Antibody Fv design against a sigma-70 region 4 domain protein

The target was an RNA polymerase sigma-70 region 4 domain-containing protein from Peptostreptococcaceae, possibly represented here by just one domain. The site was mostly helical, with many charged side chains around a few hydrophobic ones. All structures and binding outcomes below were computed, and none was measured.

Target sequence: MTEEMTDIKKMEELFKKYRMLKNEIEGINISIKHIGQRGMEYSGMPQATGISDKVQKNYNELEKLKREKFDKEIEIEQVDNMLKLLTEEEYKIIKLRYFDQLEIVKVASKTNMHINTYYNKRAIIFDKIIPYAKYFKLIK

Starting Fv: VH: EVKLVESEGGLVQPGSSMKFSCTASGFTFSSYSMAWVRQVPGKGLEWVANIGADGGSTDYLDSLKSRFIISRDNAKNILYLQMSSLKSEDTATYYCARKGKVRPAFYWGQGTTLTVSS VL: DIVMTQSQKFMSTSVGDRVSVTCKASQNIFTDLAWYQQKPGQSPKALIYSASFRASGVPDRFTGSGSGTDFTLTINNVQSEDLAYFCQQLDDTPYTFGGGTKLEIK

Predicted starting complex, target first:
């Protein structure tokens, strides 16, 4: 049975995807570094049976990873543009809660607010960004 | 292009007061927190003060909060640092900086030099 | 206050080398770290924000990594400039800086 998510829950899933994309880019950067080191090893080897195939395979893998990274960076940029609608205070609330994954009590403490104030501010934040997210189809 | 231009520095005697200004352009000034950072010759960077986008929240390095006042004029796009009871240890290059929101880093002006010496 | 430590003040290197500059935070700052380059007589320039993302116009030979307390700026294909690199935490005020690392090109 498929249950329709509220707009708030859709935004929360978007923020989870955003955080995961950032983590995935870090992993891709590590892989690209590894491939660069391997390519240096190949450039020092004599031309032997199979070495030109290894060089081509290494290049193809690098290009695939660069394309994947680029696509993920574009997805992040779309969300970044949405988040520019927020004030610094509003953005800090989103960052602490959804990107740093702090419990609401700790978010409230780090921002010197009562927990009831947190929920009011979250409502204001989502009122600002949900229309943008729907217009650009970041959520359905 | 983001541009931050600090006012001219100077040579002052201990106990004097000085006010720096920083003129901002190329971004919506009233949407960003701003900061002052100083660099003592031969030493590292030291965050001095921060002011929220609307000017309502300020924060200072504890050792400076009794002598330094950060303020802003959002109509003119100017950040200020008022410094009083200046000491020789306040000798430094002072940088105006914009604090990024979504891409958090400081984005720096050219810097201006204060020399406090008898 | 969050103390940021760059344990190496100076690092000798050669043009074309790969260098790693380290930065350690006294407590968990998640990924709230920026890296700056400062050339002699110039103001700092942002290289990396959020520990691992390049600022606009920064070449891909600069990469950042790490989270929590341990962070690394990796510089591939070092150029022939005498440069300083600083980390900064942006988790909480005061927004403290590392002491800096200066590359000495031999």
């Amino acid at each position: 049975m498929t249950e329709e998510m509220t707009d708030i829950k859709k935004m929360e899933e978007l923020f989870k995807k955003y955080r995961m994309l950032k983590n995935e880019i870090e992993g891709i950067n590590i892989s690209i570094k590894h491939i660069g080191q391997r390519g240096m090893e190949y450039s020092g080897m004599p031309q032997a049976t199979g070495i030109s195939d290894k060089v081509q395979k290494n290049y193809n893998e690098l290009e695939k990873l660069k394309r994947e990274k680029f696509d993920k960076e574009i997805e992040i940029e779309q969300v970044d543009n949405m988040l520019k609608l927020l004030t610094e205070e509003e953005y800090k609330i989103i960052k602490l809660r959804y990107f740093d994954q702090l419990e609401i009590v700790k978010v409230a403490s780090k921002t010197n607010m009562h927990i009831n104030t947190y929920y009011n501010k979250r409502a204001i934040i989502f009122d600002k960004i949900i229309p943008y997210a729907k217009y650009f189809k970041l959520i359905k | 292009e983001v541009k931050l231009v600090e006012s001219e520095g100077g040579l002052v005697q201990p106990g004097s007061s000085m006010k720096f200004s920083c003129t901002a352009s190329g971004f919506t000034f009233s949407s960003y927190s701003m900061a002052w950072v100083r660099q003592v010759p031969g030493k590292g960077l030291e965050w001095v003060a921060n002011i929220g986008a609307d000017g309502g929240s300020t924060d200072y390095l504890d050792s400076l909060k009794s002598r330094f006042i950060i303020s802003r004029d959002n109509a003119k796009n100017i950040l200020y640092l008022q410094m009083s009871s200046l000491k020789s240890e306040d000798t430094a290059t002072y940088y105006c900086a914009r604090k990024g929101k979504v891409r958090p880093a400081f984005y720096w002006g050219q810097g201006t030099t204060l020399t406090v010496s008898s | 206050d969050i103390v940021m430590t760059q344990s190496q003040k100076f690092m000798s290197t050669s043009v074309g080398d790969r260098v790693s500059v380290t930065c350690k935070a006294s407590q968990n700052i998640f990924t709230d770290l920026a890296w700056y380059q400062q050339k002699p007589g110039q103001s700092p320039k942002a290289l990396i924000y959020s520990a691992s993302f390049r600022a606009s116009g920064v070449p891909d030979r600069f990469t950042g990594s790490g989270s929590g307390t341990d962070f690394t700026l990796t510089i591939n294909n070092v150029q022939s400039e005498d440069l300083a690199y600083f980390c900064q935490q942006l988790d909480d005020t005061p927004y403290t800086f590392g002491g800096g690392t200066k590359l000495e090109i031999k």

HC and LC mark the antibody's heavy and light chains, numbered sequentially along each chain rather than by an antibody scheme. Residues without a chain label belong to the target. In the starting model, the HC faced the stretch from D80 to Y91, while the LC reached K22, I25 and the stretch from K95 to K110. A script chose the substitutions, and each mutant was built on and compared with the incumbent, the best design so far.

1. LC F53I appeared detrimental to predicted binding. The CDR-L2 phenylalanine had rested against K22 and I25, and with isoleucine the Fv could not be placed reliably. Both residues are hydrophobic, so the loss may have come from shape: isoleucine is shorter and branches next to the backbone. The starting design remained the incumbent.

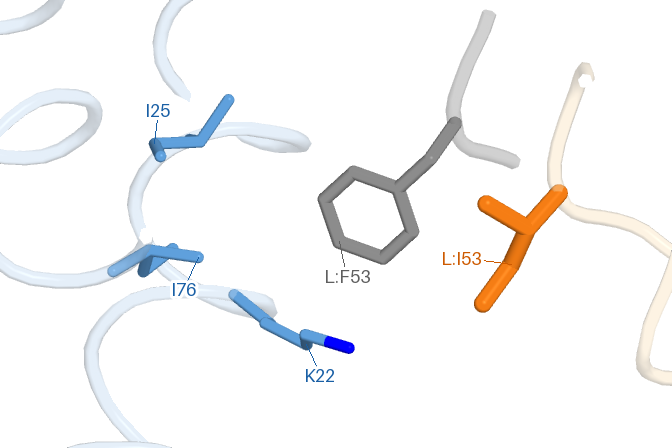
LC F53I beside K22, I25 and I76, with the old side chain gray, the new one orange and target residues blue, as in all close-ups. Dashes in these pictures mark polar contacts in a single prediction; the description keeps to bonds found in a majority of the models.

2. In the models, LC D32I appeared to compromise binding. This CDR-L1 aspartate had formed a salt bridge with K95, despite lying near the similarly charged D100. The mutant gave no dependable complex and was dropped. Pairing with K95 was probably worth more than the repulsion cost, and isoleucine offers a lysine no charge to pair with.

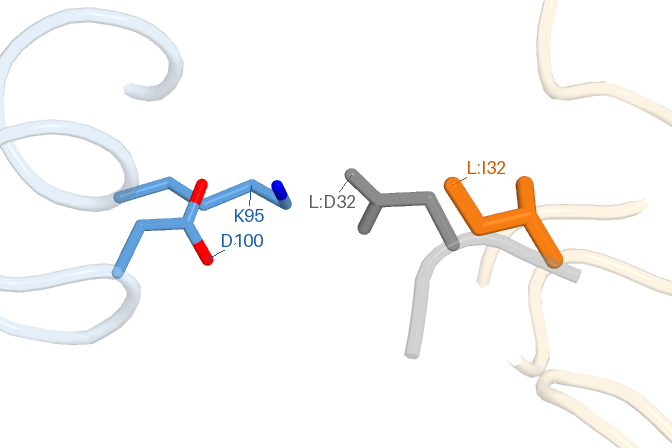
LC D32I near K95 and D100.

3. With HC S33N, HC R103E and LC D91T, predicted engagement with the target likely remained steady. Asparagine at HC 33 in CDR-H1 still hydrogen-bonded to E88 and packed against it, though the serine's backbone bond was gone. The salt bridges from HC R103 (CDR-H3) to D80 and LC D91 (CDR-L3) to K110 both disappeared. The Fv shifted on the target, which may have offset those losses. The incumbent stayed.

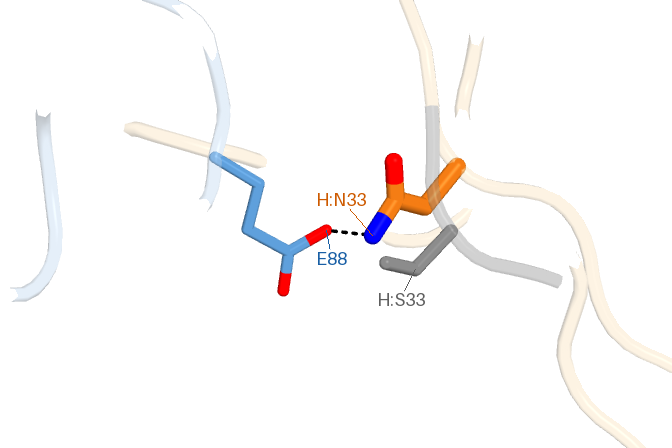
HC S33N next to E88.

4. HC R103L appeared harmful to modelled binding. Leucine could not replace the arginine's salt bridge with D80, and no convincing arrangement emerged. A hydrophobic side chain may be a poor match for this acidic surface. Loss of the bridge was probably not the whole explanation, since mutant 3 had managed without it in a shifted pose. The arginine was kept.

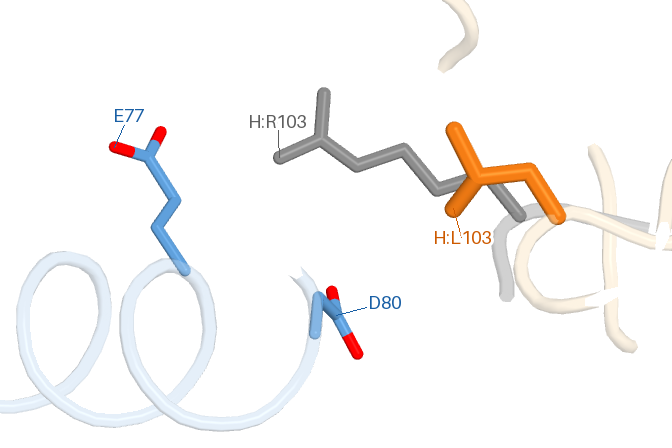
HC R103L near E77 and D80.

5. Per the run, HC S33T, LC F30R and LC D91N together appeared to weaken predicted binding. The original residues had hydrogen-bonded to E88, packed against D100 and L102 from CDR-L1, and paired with K110, respectively. The mutant lacked a credible docking position, so the damage could not be traced to any one substitution. None was retained.

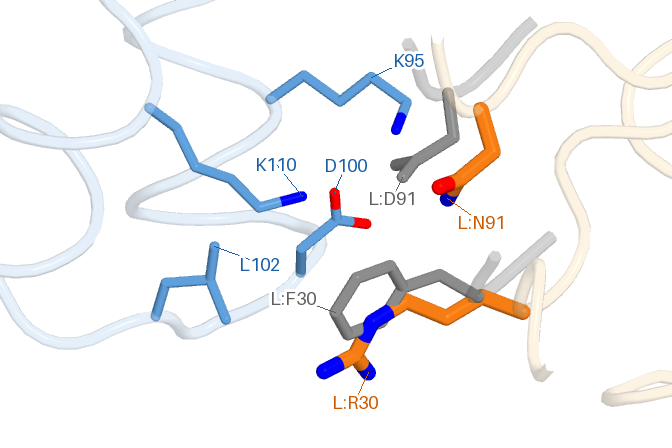
LC F30R and LC D91N with K95, D100, L102 and K110.

6. With HC G52N, HC G55S and LC R54Q, computed engagement likely intensified by a large margin. Neither CDR-H2 glycine had made a lasting contact. Now HC N52 grazed E88, HC S55 still made none, and neighboring HC D54 came to pack against T87. In CDR-L2, glutamine replaced an arginine that had sat near the positive K69, and lightly touched K69 and E73. Relief of that repulsion and a less flexible CDR-H2 were both plausible causes, but were not tested separately. This mutant became the incumbent.

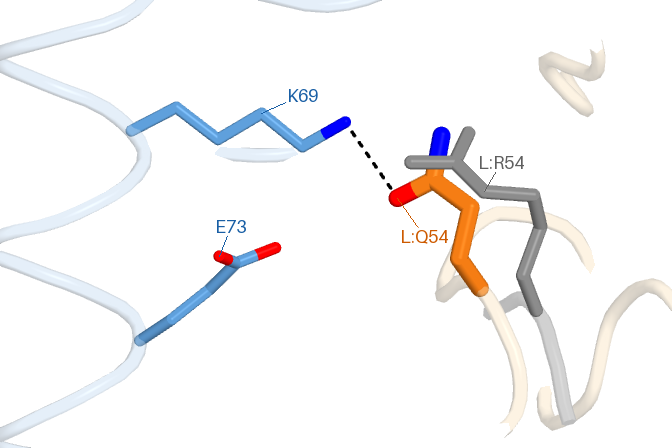
LC R54Q near K69 and E73.

7. HC D54H with LC F30Y appeared unfavorable for predicted binding. Histidine packed against T87 as the aspartate had, while the tyrosine leaned on L102 instead of D100, the phenylalanine's partner. The ring's changed seating might have mattered, but these modest differences did not clearly explain the decline. The pair was discarded.

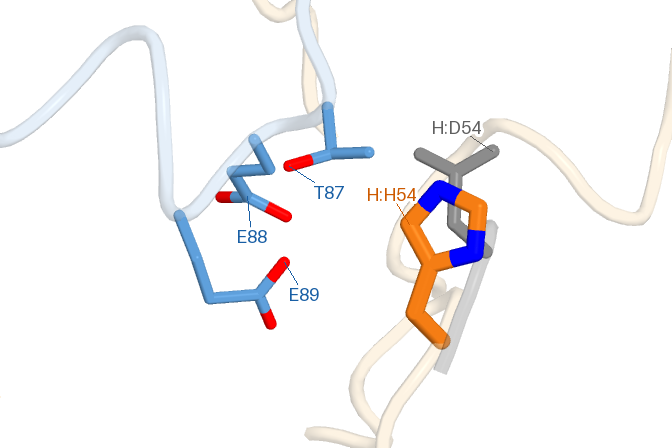
HC D54H beside T87, E88 and E89.

8. In the calculations, HC N52E, HC R103P and LC F30N appeared to impair binding. Glutamate lost the light touch on E88, proline lost the D80 salt bridge, and asparagine kept packing against D100. The Fv moved: LC T31 gained hydrogen bonds to K95 and D100, LC D60 paired with K69, and HC K101 came off Y91. The LC gains apparently did not make up for a loosened HC side. The incumbent was unchanged.

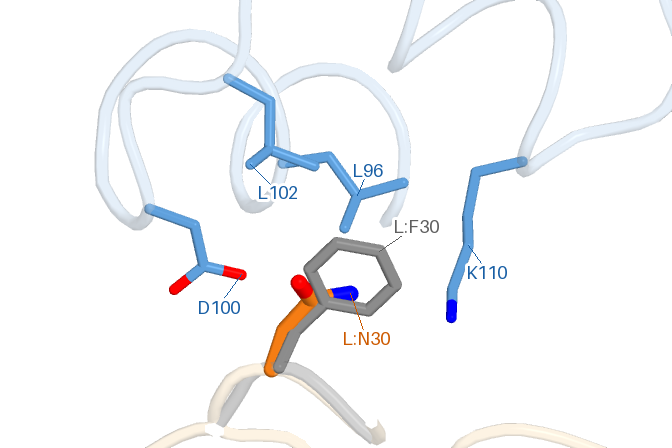
LC F30N with L96, D100, L102 and K110, with the old binder overlaid on the new pose.

9. The predicted engagement of the HC N52R, HC K101I and LC S52T mutant likely held level. Arginine brushed E88 and E89. Isoleucine in CDR-H3 preserved the packing on E88 and Y91 but gave up the lysine's hydrogen bonds to the backbone of K84 and L86. In CDR-L2, threonine packed against E26, replacing a backbone hydrogen bond to N29. The lysine's bonds thus seemed dispensable in this combination, perhaps because its packing survived. Nothing was carried forward.

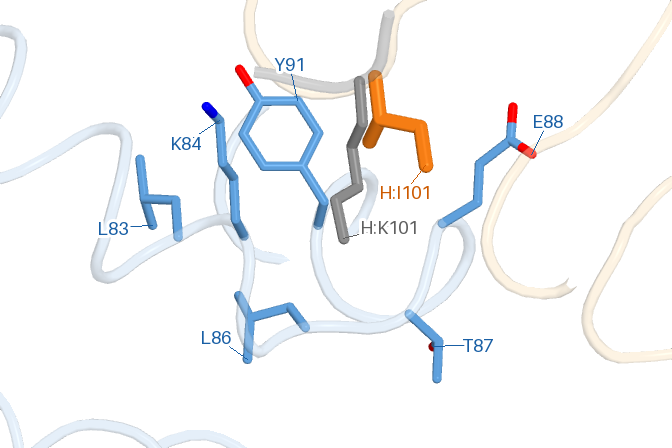
HC K101I among L83, K84, L86, T87, E88 and Y91.

10. HC V102I with LC F53L appeared inconsequential for modelled binding. The CDR-H3 isoleucine kept the valine's contacts with D80, L83 and Y91, though not K84, and leucine still lay against K22 and I25. In the LC framework, T63 gained packing on N29 and G66 a backbone hydrogen bond to E26. An aromatic ring at LC 53 therefore seemed optional here, and leucine may have fitted where the isoleucine of mutant 1 had not. The incumbent stood.

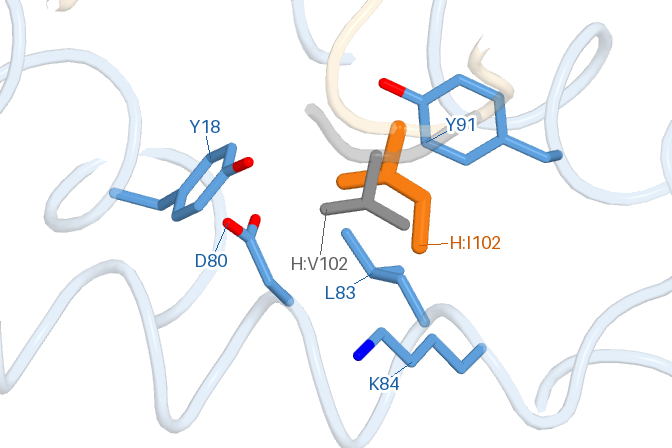
HC V102I with Y18, D80, L83, K84 and Y91.

11. Per the run, LC T31L appeared to compromise predicted binding severely. The CDR-L1 threonine had only skimmed E26, yet the leucine mutant had no trustworthy bound arrangement. So faint a contact did not account for the size of the effect. A larger nonpolar side chain may have crowded a polar surface or disturbed the loop. Threonine was kept.

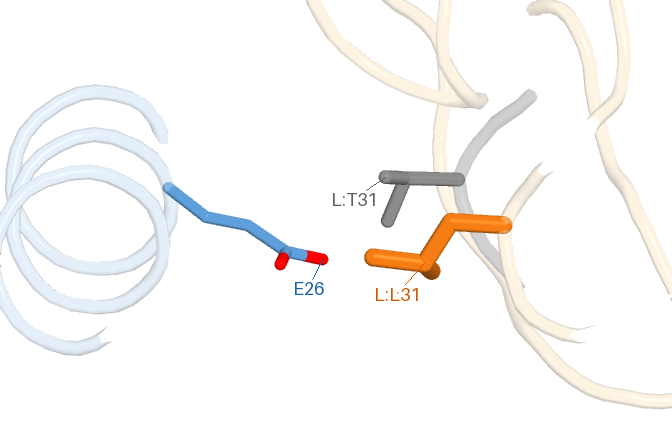
LC T31L near E26.

12. With HC S33H, HC R103K and LC Q54E, computed engagement likely faded sharply. The incumbent's residues had supplied a hydrogen bond to E88, the D80 salt bridge and light contact with K69 and E73. The mutant could not be docked with confidence, even though lysine preserved the charge at HC 103. Histidine's bulk, lysine's different geometry or a glutamate near E73 could each have contributed. All were dropped.

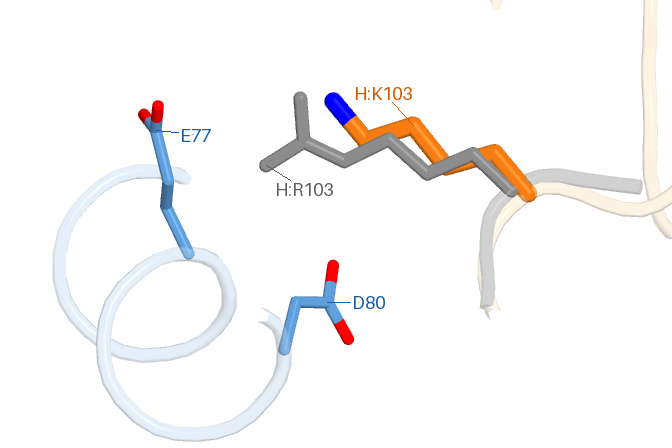
HC R103K near E77 and D80.

13. HC D54E, HC K99N and LC F30R appeared detrimental to predicted binding. Glutamate added a hydrogen bond to the packing on T87 but approached the negative E89. Asparagine in CDR-H3 lost the salt bridge with E88. Arginine kept the packing on D100 and added a salt bridge, but lay near the positive K95 and K110. HC S33 also gained a backbone hydrogen bond to E88, and LC R18 a hydrogen bond to Q37. The repulsions and the lost bridge may have outweighed these gains, and the incumbent stayed.

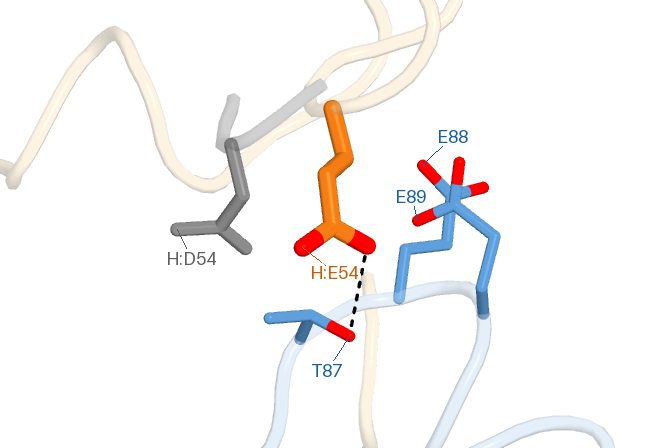
HC D54E beside T87, E88 and E89.

14. In the models, HC D54H with LC D91Y appeared to boost binding. Histidine again took over the packing on T87. LC D91 had no stable contact in the incumbent, whereas tyrosine packed against K110, and adjacent LC D92 gained a salt bridge with that lysine. An aromatic ring can lie along a lysine's hydrocarbon stem while an acid meets its tip. Since HC D54H had also featured in the weaker mutant 7, its partner substitution seemed to matter, though neither was tested alone here. Both entered the incumbent.

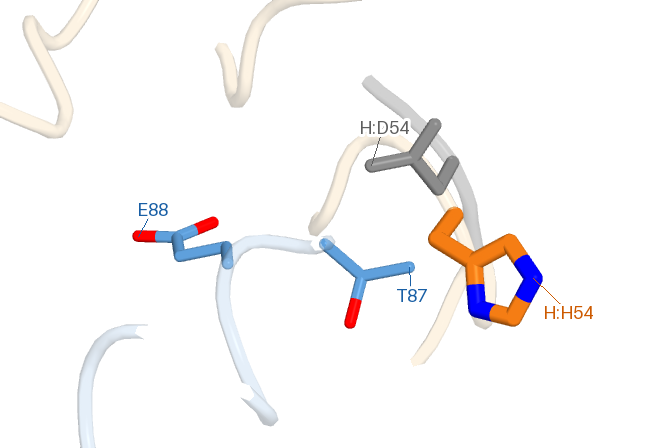
HC D54H beside T87 and E88.

15. The HC G100D mutant's predicted engagement likely strengthened. Neither glycine nor aspartate at this CDR-H3 position held a contact with the target, but HC N52 gained a hydrogen bond to E89. The benefit was presumably indirect, perhaps through a more restrained loop, and the contacts did not reveal how it arose. This mutant became the incumbent.

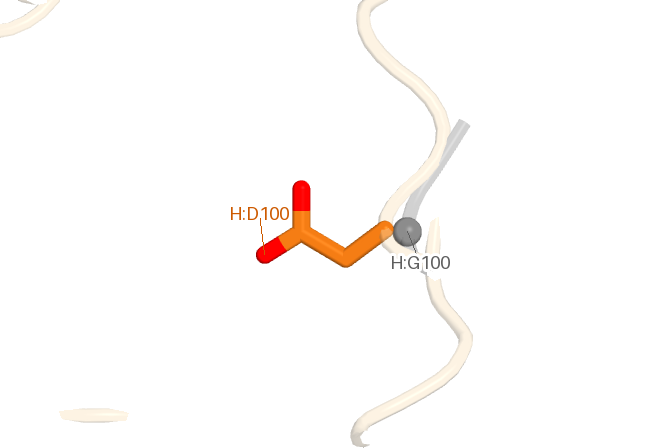
HC G100D, with no target residue close enough to be drawn.

16. HC S55E with HC K101S appeared harmful to computed binding. HC S55 had by now been hydrogen-bonding to E89, and glutamate put a like charge there instead. Serine at HC 101 still touched Y91 but lost both the packing on E88 and the bonds to the K84 and L86 backbone. The hydrogen bonds from HC N52 to E89 and LC G66 to E26 also vanished. Charge repulsion and a side chain too short to cover E88 were both plausible causes. Neither substitution was kept.

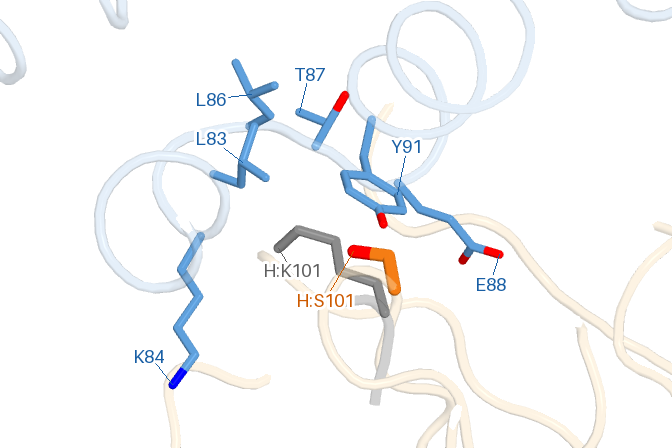
HC K101S among L83, K84, L86, T87, E88 and Y91.

17. Per the run, HC S33N, HC S55R and LC F30K appeared to reduce predicted binding greatly. Asparagine packed against E88 without the serine's hydrogen bond. Arginine failed to engage E89 despite its complementary charge, and lysine only brushed D100 and L102 where phenylalanine had packed against D100. The bonds from HC N52 to E89 and LC G66 to E26 were again lost. The combination seemed to unravel the short polar contacts around E88 and E89, and it was discarded.

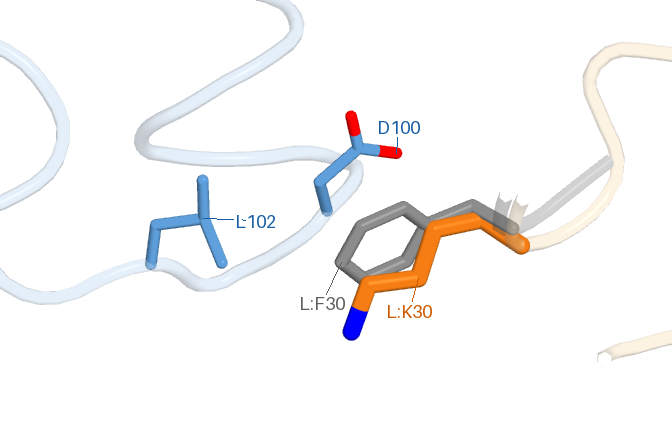
LC F30K near D100 and L102.

The best design was mutant 15, which carried HC G52N, D54H, G55S and G100D with LC R54Q and D91Y. It was predicted to bind far better than the start, with moderate confidence in the modelled interface.

Final Fv: VH: EVKLVESEGGLVQPGSSMKFSCTASGFTFSSYSMAWVRQVPGKGLEWVANINAHSGSTDYLDSLKSRFIISRDNAKNILYLQMSSLKSEDTATYYCARKDKVRPAFYWGQGTTLTVSS VL: DIVMTQSQKFMSTSVGDRVSVTCKASQNIFTDLAWYQQKPGQSPKALIYSASFQASGVPDRFTGSGSGTDFTLTINNVQSEDLAYFCQQLYDTPYTFGGGTKLEIK

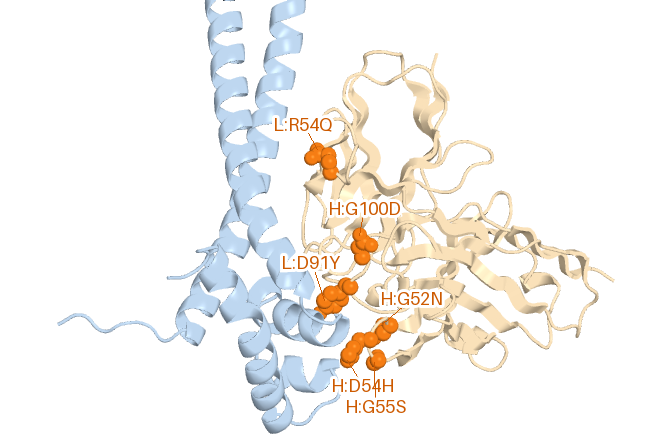
The whole final complex, with the target pale blue, the binder pale orange and side chains that differ from the start as orange spheres.

On the HC side, the predictions favored small, neutral hydrogen-bonding residues facing E88 and E89: serine at HC 33 and 55 and asparagine at HC 52, with histidine at HC 54 against T87. In CDR-H3 they favored a side chain at HC 101 large enough to cover E88 and Y91, a compact hydrophobe at HC 102 against L83 and Y91, and arginine at HC 103 for D80. Aspartate at HC 100 helped without touching the target.

On the LC side, they favored aspartate at LC 32 for K95, phenylalanine at LC 30 against D100, and phenylalanine or possibly leucine at LC 53 against K22 and I25. The best model met K110 with tyrosine at LC 91 and aspartate at LC 92, and had neutral glutamine at LC 54.

They disfavored isoleucine at LC 32 or 53 and leucine at LC 31 or HC 103. With less certainty, because these came in combinations, they also disfavored replacing LC F30, placing glutamate near E89, and putting positive charge near K69, K95 or K110.